Student: The target is ParE1, a type II toxin-antitoxin system toxin from Maricaulaceae.

Target sequence: MTTVRLTRRAAATLADIADWTFSRFGPQQAEIYRAELITTCQGLITPSPIERCVDGFGPAASGPVLYVRASMHFIVFRRMRPDVEILDFLHVRSDLAARLEALGKEL

Starting nanobody: QVQLVESGGGLVQAGGSLRLSCVVSGSVNENNKLGWYRQAPGKQRELVAAIKGVFTFKYVDSVKGRFTISKDNAKKTVYLQMNSLKPEDTADYFCNLKLLTNSNAPVWGQGTQVTVSS

Predicted complex (target, then binder):
């Protein structure tokens, strides 16, 4: 069995994204965008050439930290052979380096 | 009080796609496991894919990368998108709900047949 799981942090961020989208564009767009992010997370069960390794994390006992872009967010995850753990969602217009550095301190 | 009704099975050539649907009637808590199981003739029923709680998705290795489980909360429907189908995917497919209560009795649908010809 192979598992794709959102961490508690990632789930909270996804809820925040859905709330923001709802307040800005309404309930239909919020569900469409949430579903898009979740579907992309599930697709990470298969490695892809568009994945990028996050530089600057020290040796992780659980493997490298990676990211891919899904519309307006980066999905930050790690591969924990054979499983995938979703760590967070970071907006593409944010300071990616600063946000990844902060996430790395909390791991 | 909870009922599951599957649909979307049929005959398809190898390499083809099908989408199974499972309509959930009744009141269901978020503390549940919804899944698809399959049973080929003469074999035990096996888990294919599941959503546990809100954010955990599980797949048997033989279907990973080909099948995707999803749900639409507004329609109370669980889907199994099956791509790149192979003859060994031929089976009866069953929707399953496990309520995380003291009863622990699972709820099963009637099943839908998927036949993949070579």
């Amino acid at each position: 069995m192979t598992t794709v799981r959102l961490t508690r942090r990632a789930a909270a961020t996804l809820a925040d994204i859905a709330d923001w989208t709802f307040s800005r564009f309404g309930p239909q767009q919020a569900e469409i965008y949430r579903a898009e992010l979740i579907t992309t997370c599930q697709g990470l069960i298969t490695p892809s050439p568009i994945e990028r390794c996050v530089d600057g994390f020290g040796p992780a006992a659980s493997g490298p930290v990676l990211y891919v872009r899904a519309s307006m967010h980066f999905i930050v995850f790690r591969r924990m052979r054979p499983d995938v753990e979703i760590l967070d969602f970071l907006h593409v217009r944010s300071d990616l380096a600063a946000r990844l550095e902060a996430l790395g301190k909390e791991l | 009080q909870v009922q599951l009704v599957e649909s979307g099975g049929g005959l398809v050539q190898a390499g083809g796609s099908l989408r199974l649907s499972c309509v959930v009637s009744g009141s269901v808590n978020e503390n549940n496991k919804l899944g698809w199981y399959r049973q080929a003739p003469g074999k035990q029923r096996e888990l294919v894919a599941a959503i546990k709680g809100v954010f955990t998705f599980k797949y048997v290795d033989s279907v990973k990368g080909r099948f995707t489980i999803s749900k639409d909360n507004a329609k109370k429907t669980v889907y199994l998108q099956m791509n790149s189908l192979k003859p060994e995917d031929t089976a009866d497919y069953f929707c399953n709900l496990k309520l995380l209560t003291n009863s622990n009795a699972p709820v099963w649908g009637q099943g839908t047949q998927v036949t993949v010809s070579s």

Tutor: Structures and outcomes here are computed, so each verdict reflects how a predicted interface scores rather than a measurement.

Student: Numbering each chain sequentially, what does F55→L/Y59→R in the binder's CDR2 do?

Tutor: It is predicted to weaken binding greatly. In the starting design, F55 lies against target L6 and A11, while Y59 touches target I45 and hydrogen-bonds to Q42. Their backbones pair with target L6 and T2, respectively. With both rings gone, the binder cannot be placed reliably, so the start remains the working design.

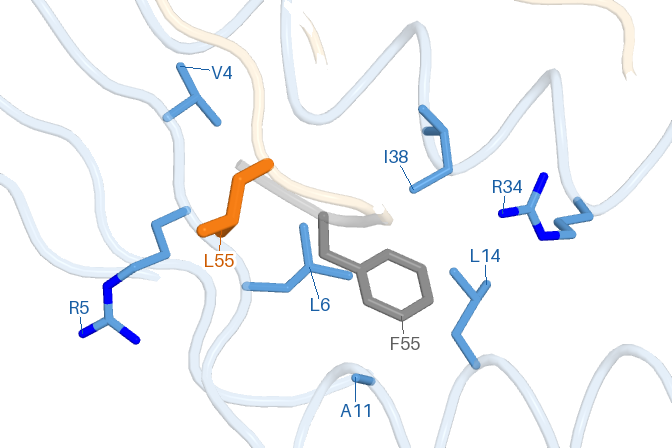
Binder F55→L near target L6, A11 and L14, with the old side chain gray, the new one orange and target residues blue. In every panel, a dashed line is a polar contact in that particular model; some don't hold up in repeat predictions, and the text doesn't count them.

Student: What about Y59→N alone?

Tutor: That comes out far behind in the prediction, with no dependable pose. Asparagine can form hydrogen bonds, but it is probably too short and polar to replace the ring against target I45.

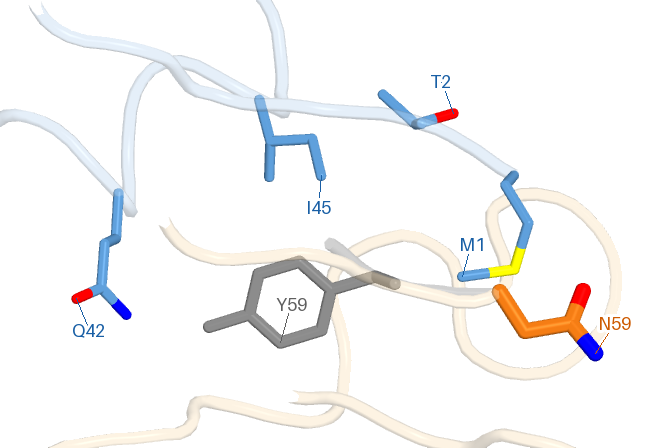
Binder Y59→N beside target T2, Q42 and I45.

Student: How does E30→R/F57→W fare?

Tutor: It is superior by the score and becomes the working design. Binder F57 touches target helix residues I38 and Q42 and pairs its backbone with V4 on a target strand. Tryptophan keeps all that, adding packing against V4 and L6 and a hydrogen bond to Q42. Binder T56 also gains contact with target R5. The larger ring plausibly fills the space between strand and helix better. Position 30 in CDR1 has no stable contact either way, though the pairing leaves the credit unsettled.

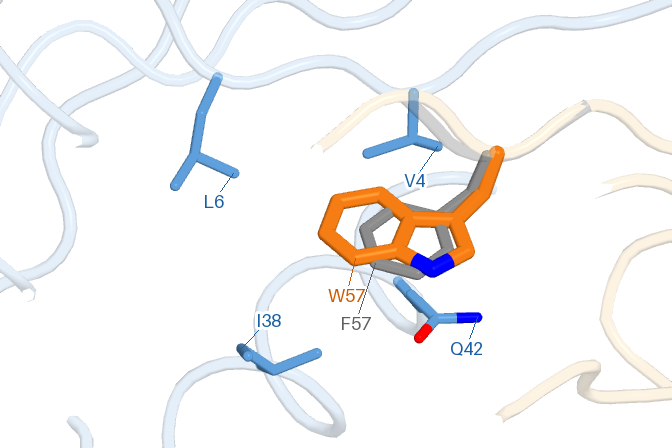
Binder F57→W among target V4, L6, I38 and Q42.

Student: And F55→T/Y59→T on that design?

Tutor: The pair is far inferior by the score, and no trustworthy pose emerges. In the working design, F55 reaches target L14 as well as L6 and A11. Small, branched threonines probably cover neither that greasy patch nor target I45 as the rings do.

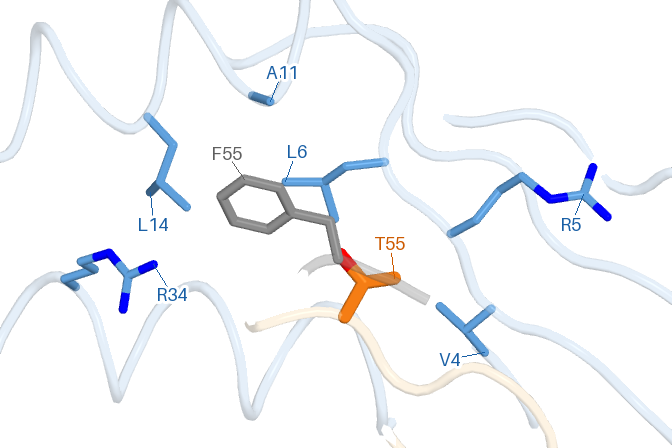
Binder F55→T near target L6, A11 and L14.

Student: What happens with F55→Y/Y59→S?

Tutor: The prediction puts it far behind. The binder shifts, with Y55 now against target W20, H73 and H91 and hydrogen-bonded to H73, while S59 has no lasting contact. Binder T56, W57 and K58 lose their packing on target R5, V4 and T3. New contacts need not mean progress when the original interface comes apart.

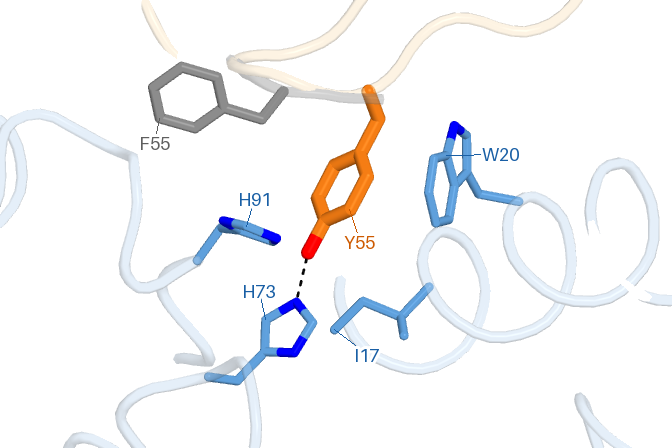
Binder F55→Y with target I17, W20, H73 and H91.

Student: How about F55→D/W57→F?

Tutor: Predicted binding weakens sharply, leaving the placement uncertain. Phenylalanine at 57 reverses the earlier enlargement, but the starting design docks with it. That casts suspicion on aspartate, which would bring a charge to target L6, A11 and L14, although neither edit is tested alone.

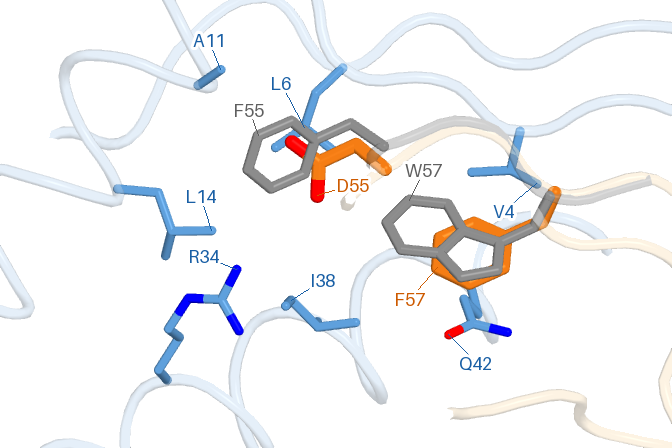
Binder F55→D/W57→F with target V4, L6, A11, L14, I38 and Q42.

Student: What does W57→L do by itself?

Tutor: It falls far behind in the prediction and yields no reliable pose. Leucine is hydrophobic too, so greasiness alone seems insufficient. Spanning target V4, L6, I38 and Q42 probably takes a broad, flat ring.

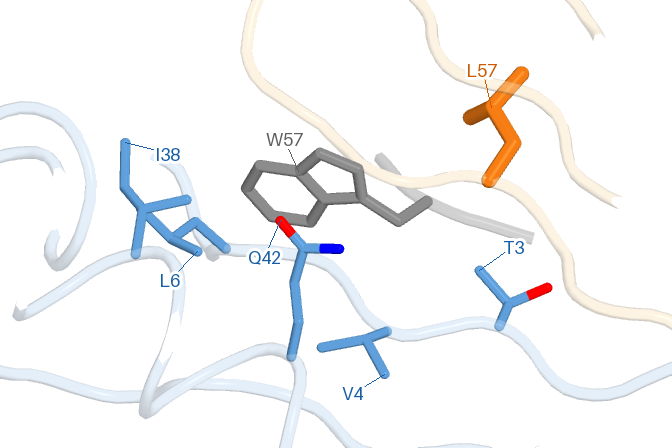
Binder W57→L among target V4, L6, I38 and Q42.

Student: And F55→L/Y59→S?

Tutor: By the score it is far inferior, with no settled placement. Leucine offers less surface to the patch around target L6, and serine is unlikely to reach both target I45 and Q42. Each trial with L55 also removes Y59, so leucine's own effect is unknown.

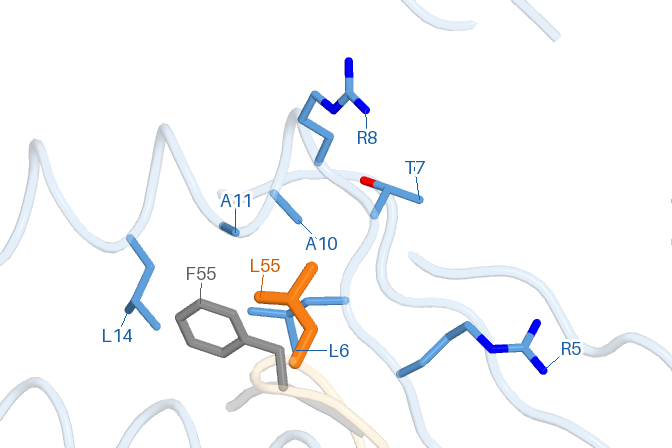
Binder F55→L beside target L6, A10, A11 and L14.

Student: What comes of F55→G/A105→D?

Tutor: This is predicted to weaken binding, though less drastically. G55 keeps the backbone hydrogen bond to target L6 but loses the ring's packing. Binder T56 also loses contact with target R5, and binder K64 its hydrogen bond to target T2. Position 105 in CDR3 has no stable contact before or after. The ring at 55 thus seems helpful, yet dispensable for docking.

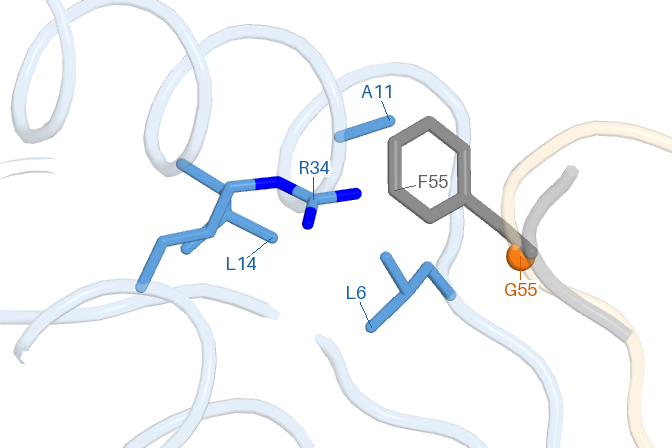
Binder F55→G near target L6, A11, L14 and R34.

Student: How does W57→S/Y59→L compare?

Tutor: It comes out far behind the working design, and the prediction finds no convincing pose. Both binder rings around target Q42 disappear together, presumably taking much of the packing on target I38 and I45 with them.

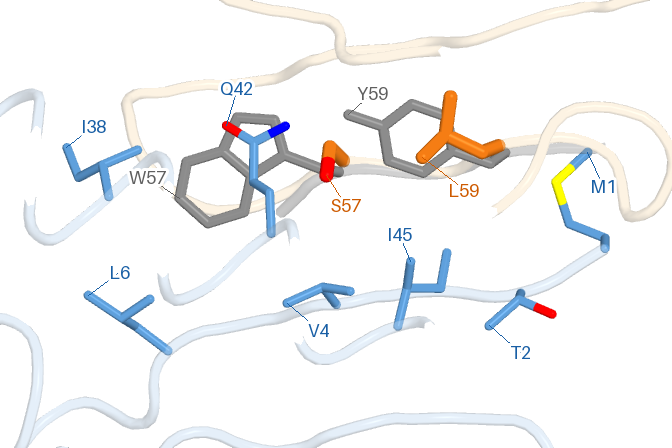
Binder W57→S/Y59→L with target V4, I38, Q42 and I45.

Student: What about Y59→V?

Tutor: A large weakening of binding is predicted, again without a dependable pose. Valine's chemistry should suit target I45, but it lacks tyrosine's reach and its hydrogen bond to target Q42. Together with asparagine, it suggests that small side chains serve poorly here, polar or not.

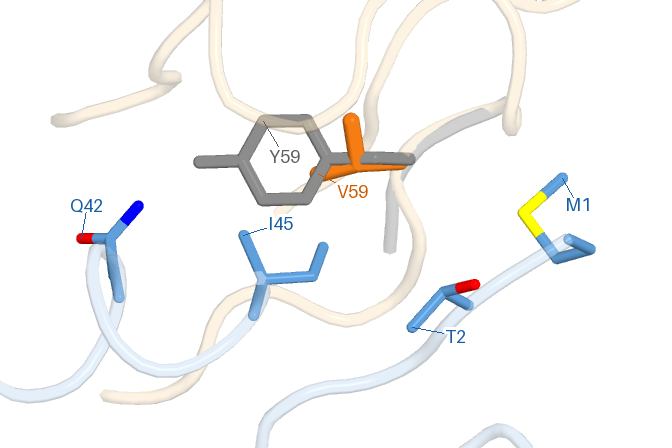
Binder Y59→V beside target T2, Q42 and I45.

Student: And F55→Y/L99→D?

Tutor: That pair comes out ahead in the prediction and is carried forward. Y55 preserves the backbone bond to target L6 and the packing on L6, A11 and L14, and also reaches target I38. Position 99 in CDR3 has no steady contact in either form. The wider packing is a plausible cause, though D99 may contribute. Since tyrosine fits here, the earlier F55→Y/Y59→S result probably stems from the serine.

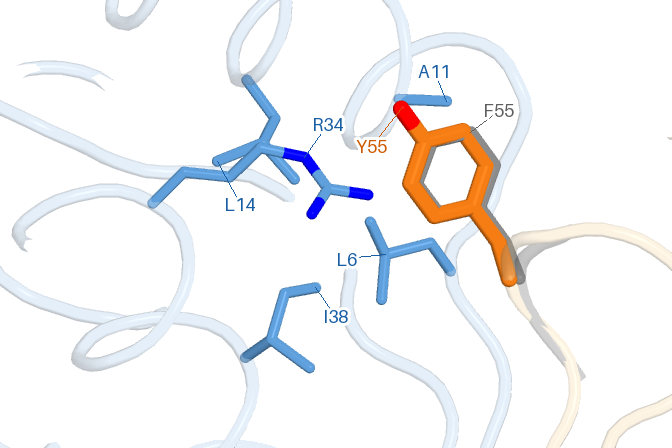
Binder F55→Y among target L6, A11, L14, R34 and I38.

Student: What does V54→E do?

Tutor: It is predicted to strengthen binding and joins the working design. Binder V54 only grazes target R34, glutamate makes no persistent contact, and binder K58 loses a hydrogen bond to target T3. The contacts therefore don't explain the gain; longer-range attraction to R34 is one possibility.

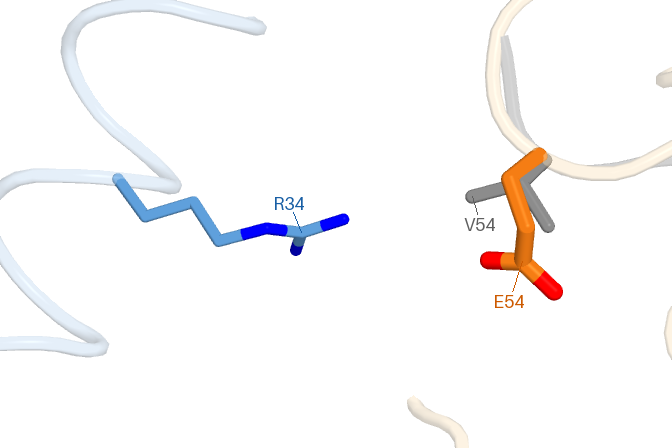
Binder V54→E near target R34.

Student: How about N29→P/P106→Q?

Tutor: The score is about level, so the working design stays as it is. Neither binder position, in CDR1 and CDR3 respectively, engages the target steadily before or after.

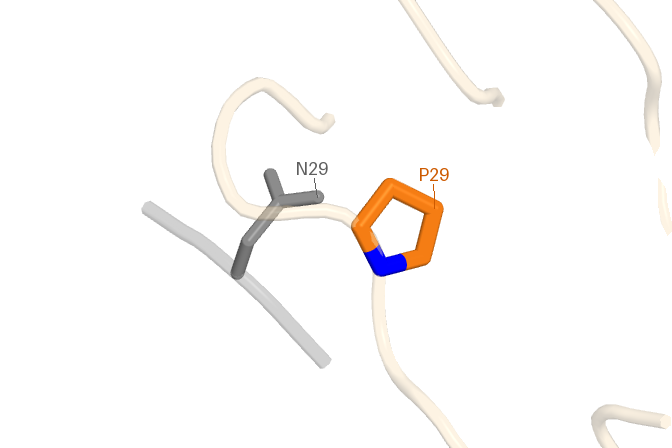
Binder N29→P, with no target residue close enough to draw.

Student: And K52→E/P106→Q?

Tutor: This one is superior by the score, and both edits are kept. Neither position holds a target contact in either version, so contacts offer no explanation. Q106 also appears in the preceding neutral pair, which points toward E52 without isolating it.

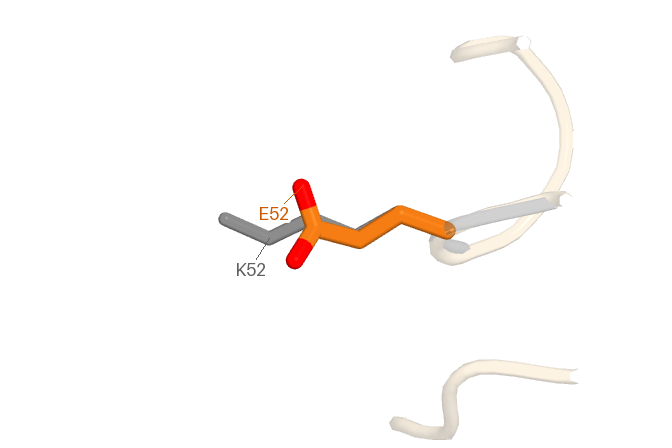
Binder K52→E, with no target residue within drawing range.

Student: What happens with Y59→F?

Tutor: It comes out roughly even in the prediction, and tyrosine stays. F59 retains the backbone bond to target T2 and the contact with I45, and rests against target Q42 instead of hydrogen-bonding to it. Binder T68 gains contact with Q42, while binder Y55 loses target I38 and binder K64 loses its bond to T2. Set beside asparagine and valine, this suggests the ring matters much more than the hydroxyl.

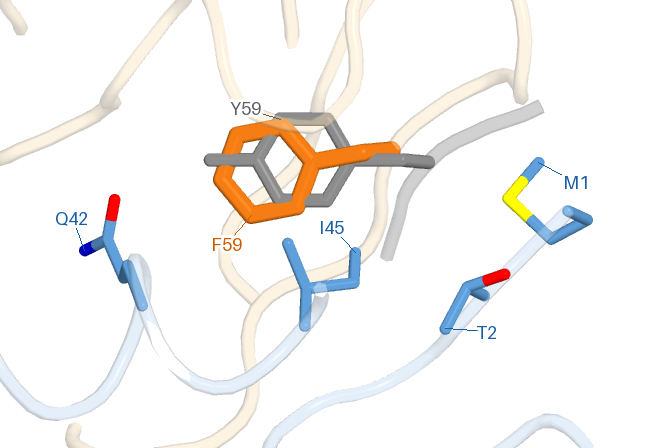
Binder Y59→F beside target T2, Q42 and I45.

Student: How does T56→V/K58→Y fare?

Tutor: It is inferior by the score and is not kept. V56 touches target R5 as threonine does, and Y58 keeps lysine's contact with target T3 while adding M1. Those contacts don't account for the decline. These positions may be partly exposed and prefer more polar side chains, but the two edits cannot be separated.

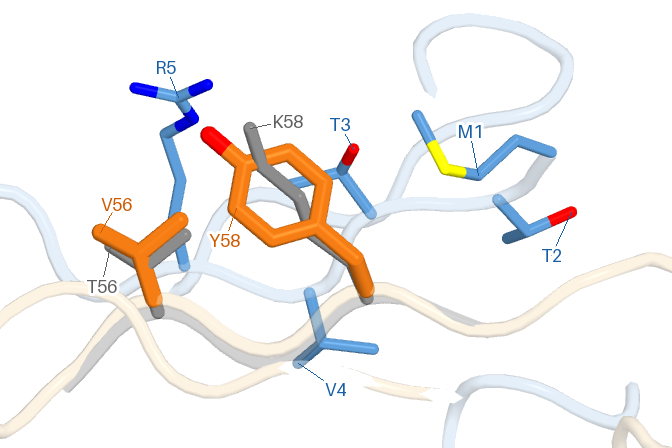
Binder T56→V/K58→Y along target M1, T3 and R5.

Student: Which design is best overall?

Tutor: The working design carrying E30→R/K52→E/V54→E/F55→Y/F57→W/L99→D/P106→Q. It comes out far ahead of the start in the prediction, with a confidently modelled interface.

Its sequence: QVQLVESGGGLVQAGGSLRLSCVVSGSVNRNNKLGWYRQAPGKQRELVAAIEGEYTWKYVDSVKGRFTISKDNAKKTVYLQMNSLKPEDTADYFCNLKDLTNSNAQVWGQGTQVTVSS

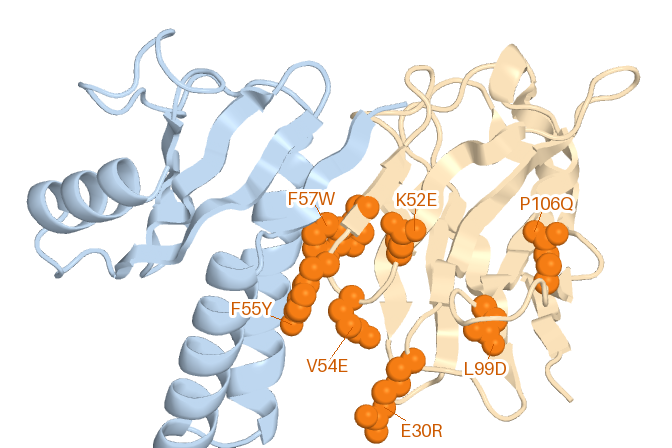
The whole final complex, with the target pale blue, the binder pale orange and side chains that differ from the start as orange spheres.

Student: So what does this target want from a binder?

Tutor: The predictions favor a CDR2 that runs along the target's N-terminal strand, with the backbones of binder 55, 57 and 59 bonded to target L6, V4 and T2, and an aromatic side chain at all three. In the final model, Y55 covers target L6, A11, L14 and I38 and hydrogen-bonds to R34. W57 bridges target V4 and L6 to I38 and Q42. At 59, tyrosine or phenylalanine serves against target Q42 and I45.

Between the rings, the predictions favor keeping polar T56 and K58 against target R5 and T3. The framework lends support: binder L47 and D61 meet target M1, binder D61 and K64 hydrogen-bond to target T2, and the backbone of binder I69 bonds to target Q42. Glutamate at binder 54, and possibly 52, is favored for reasons the contacts leave open.

What the predictions disfavor most clearly is trading the ring at 57 or 59 for a smaller, nonaromatic side chain, even a hydrophobic one. Glycine or aspartate at 55 also looks worth avoiding, although that evidence comes only from paired edits.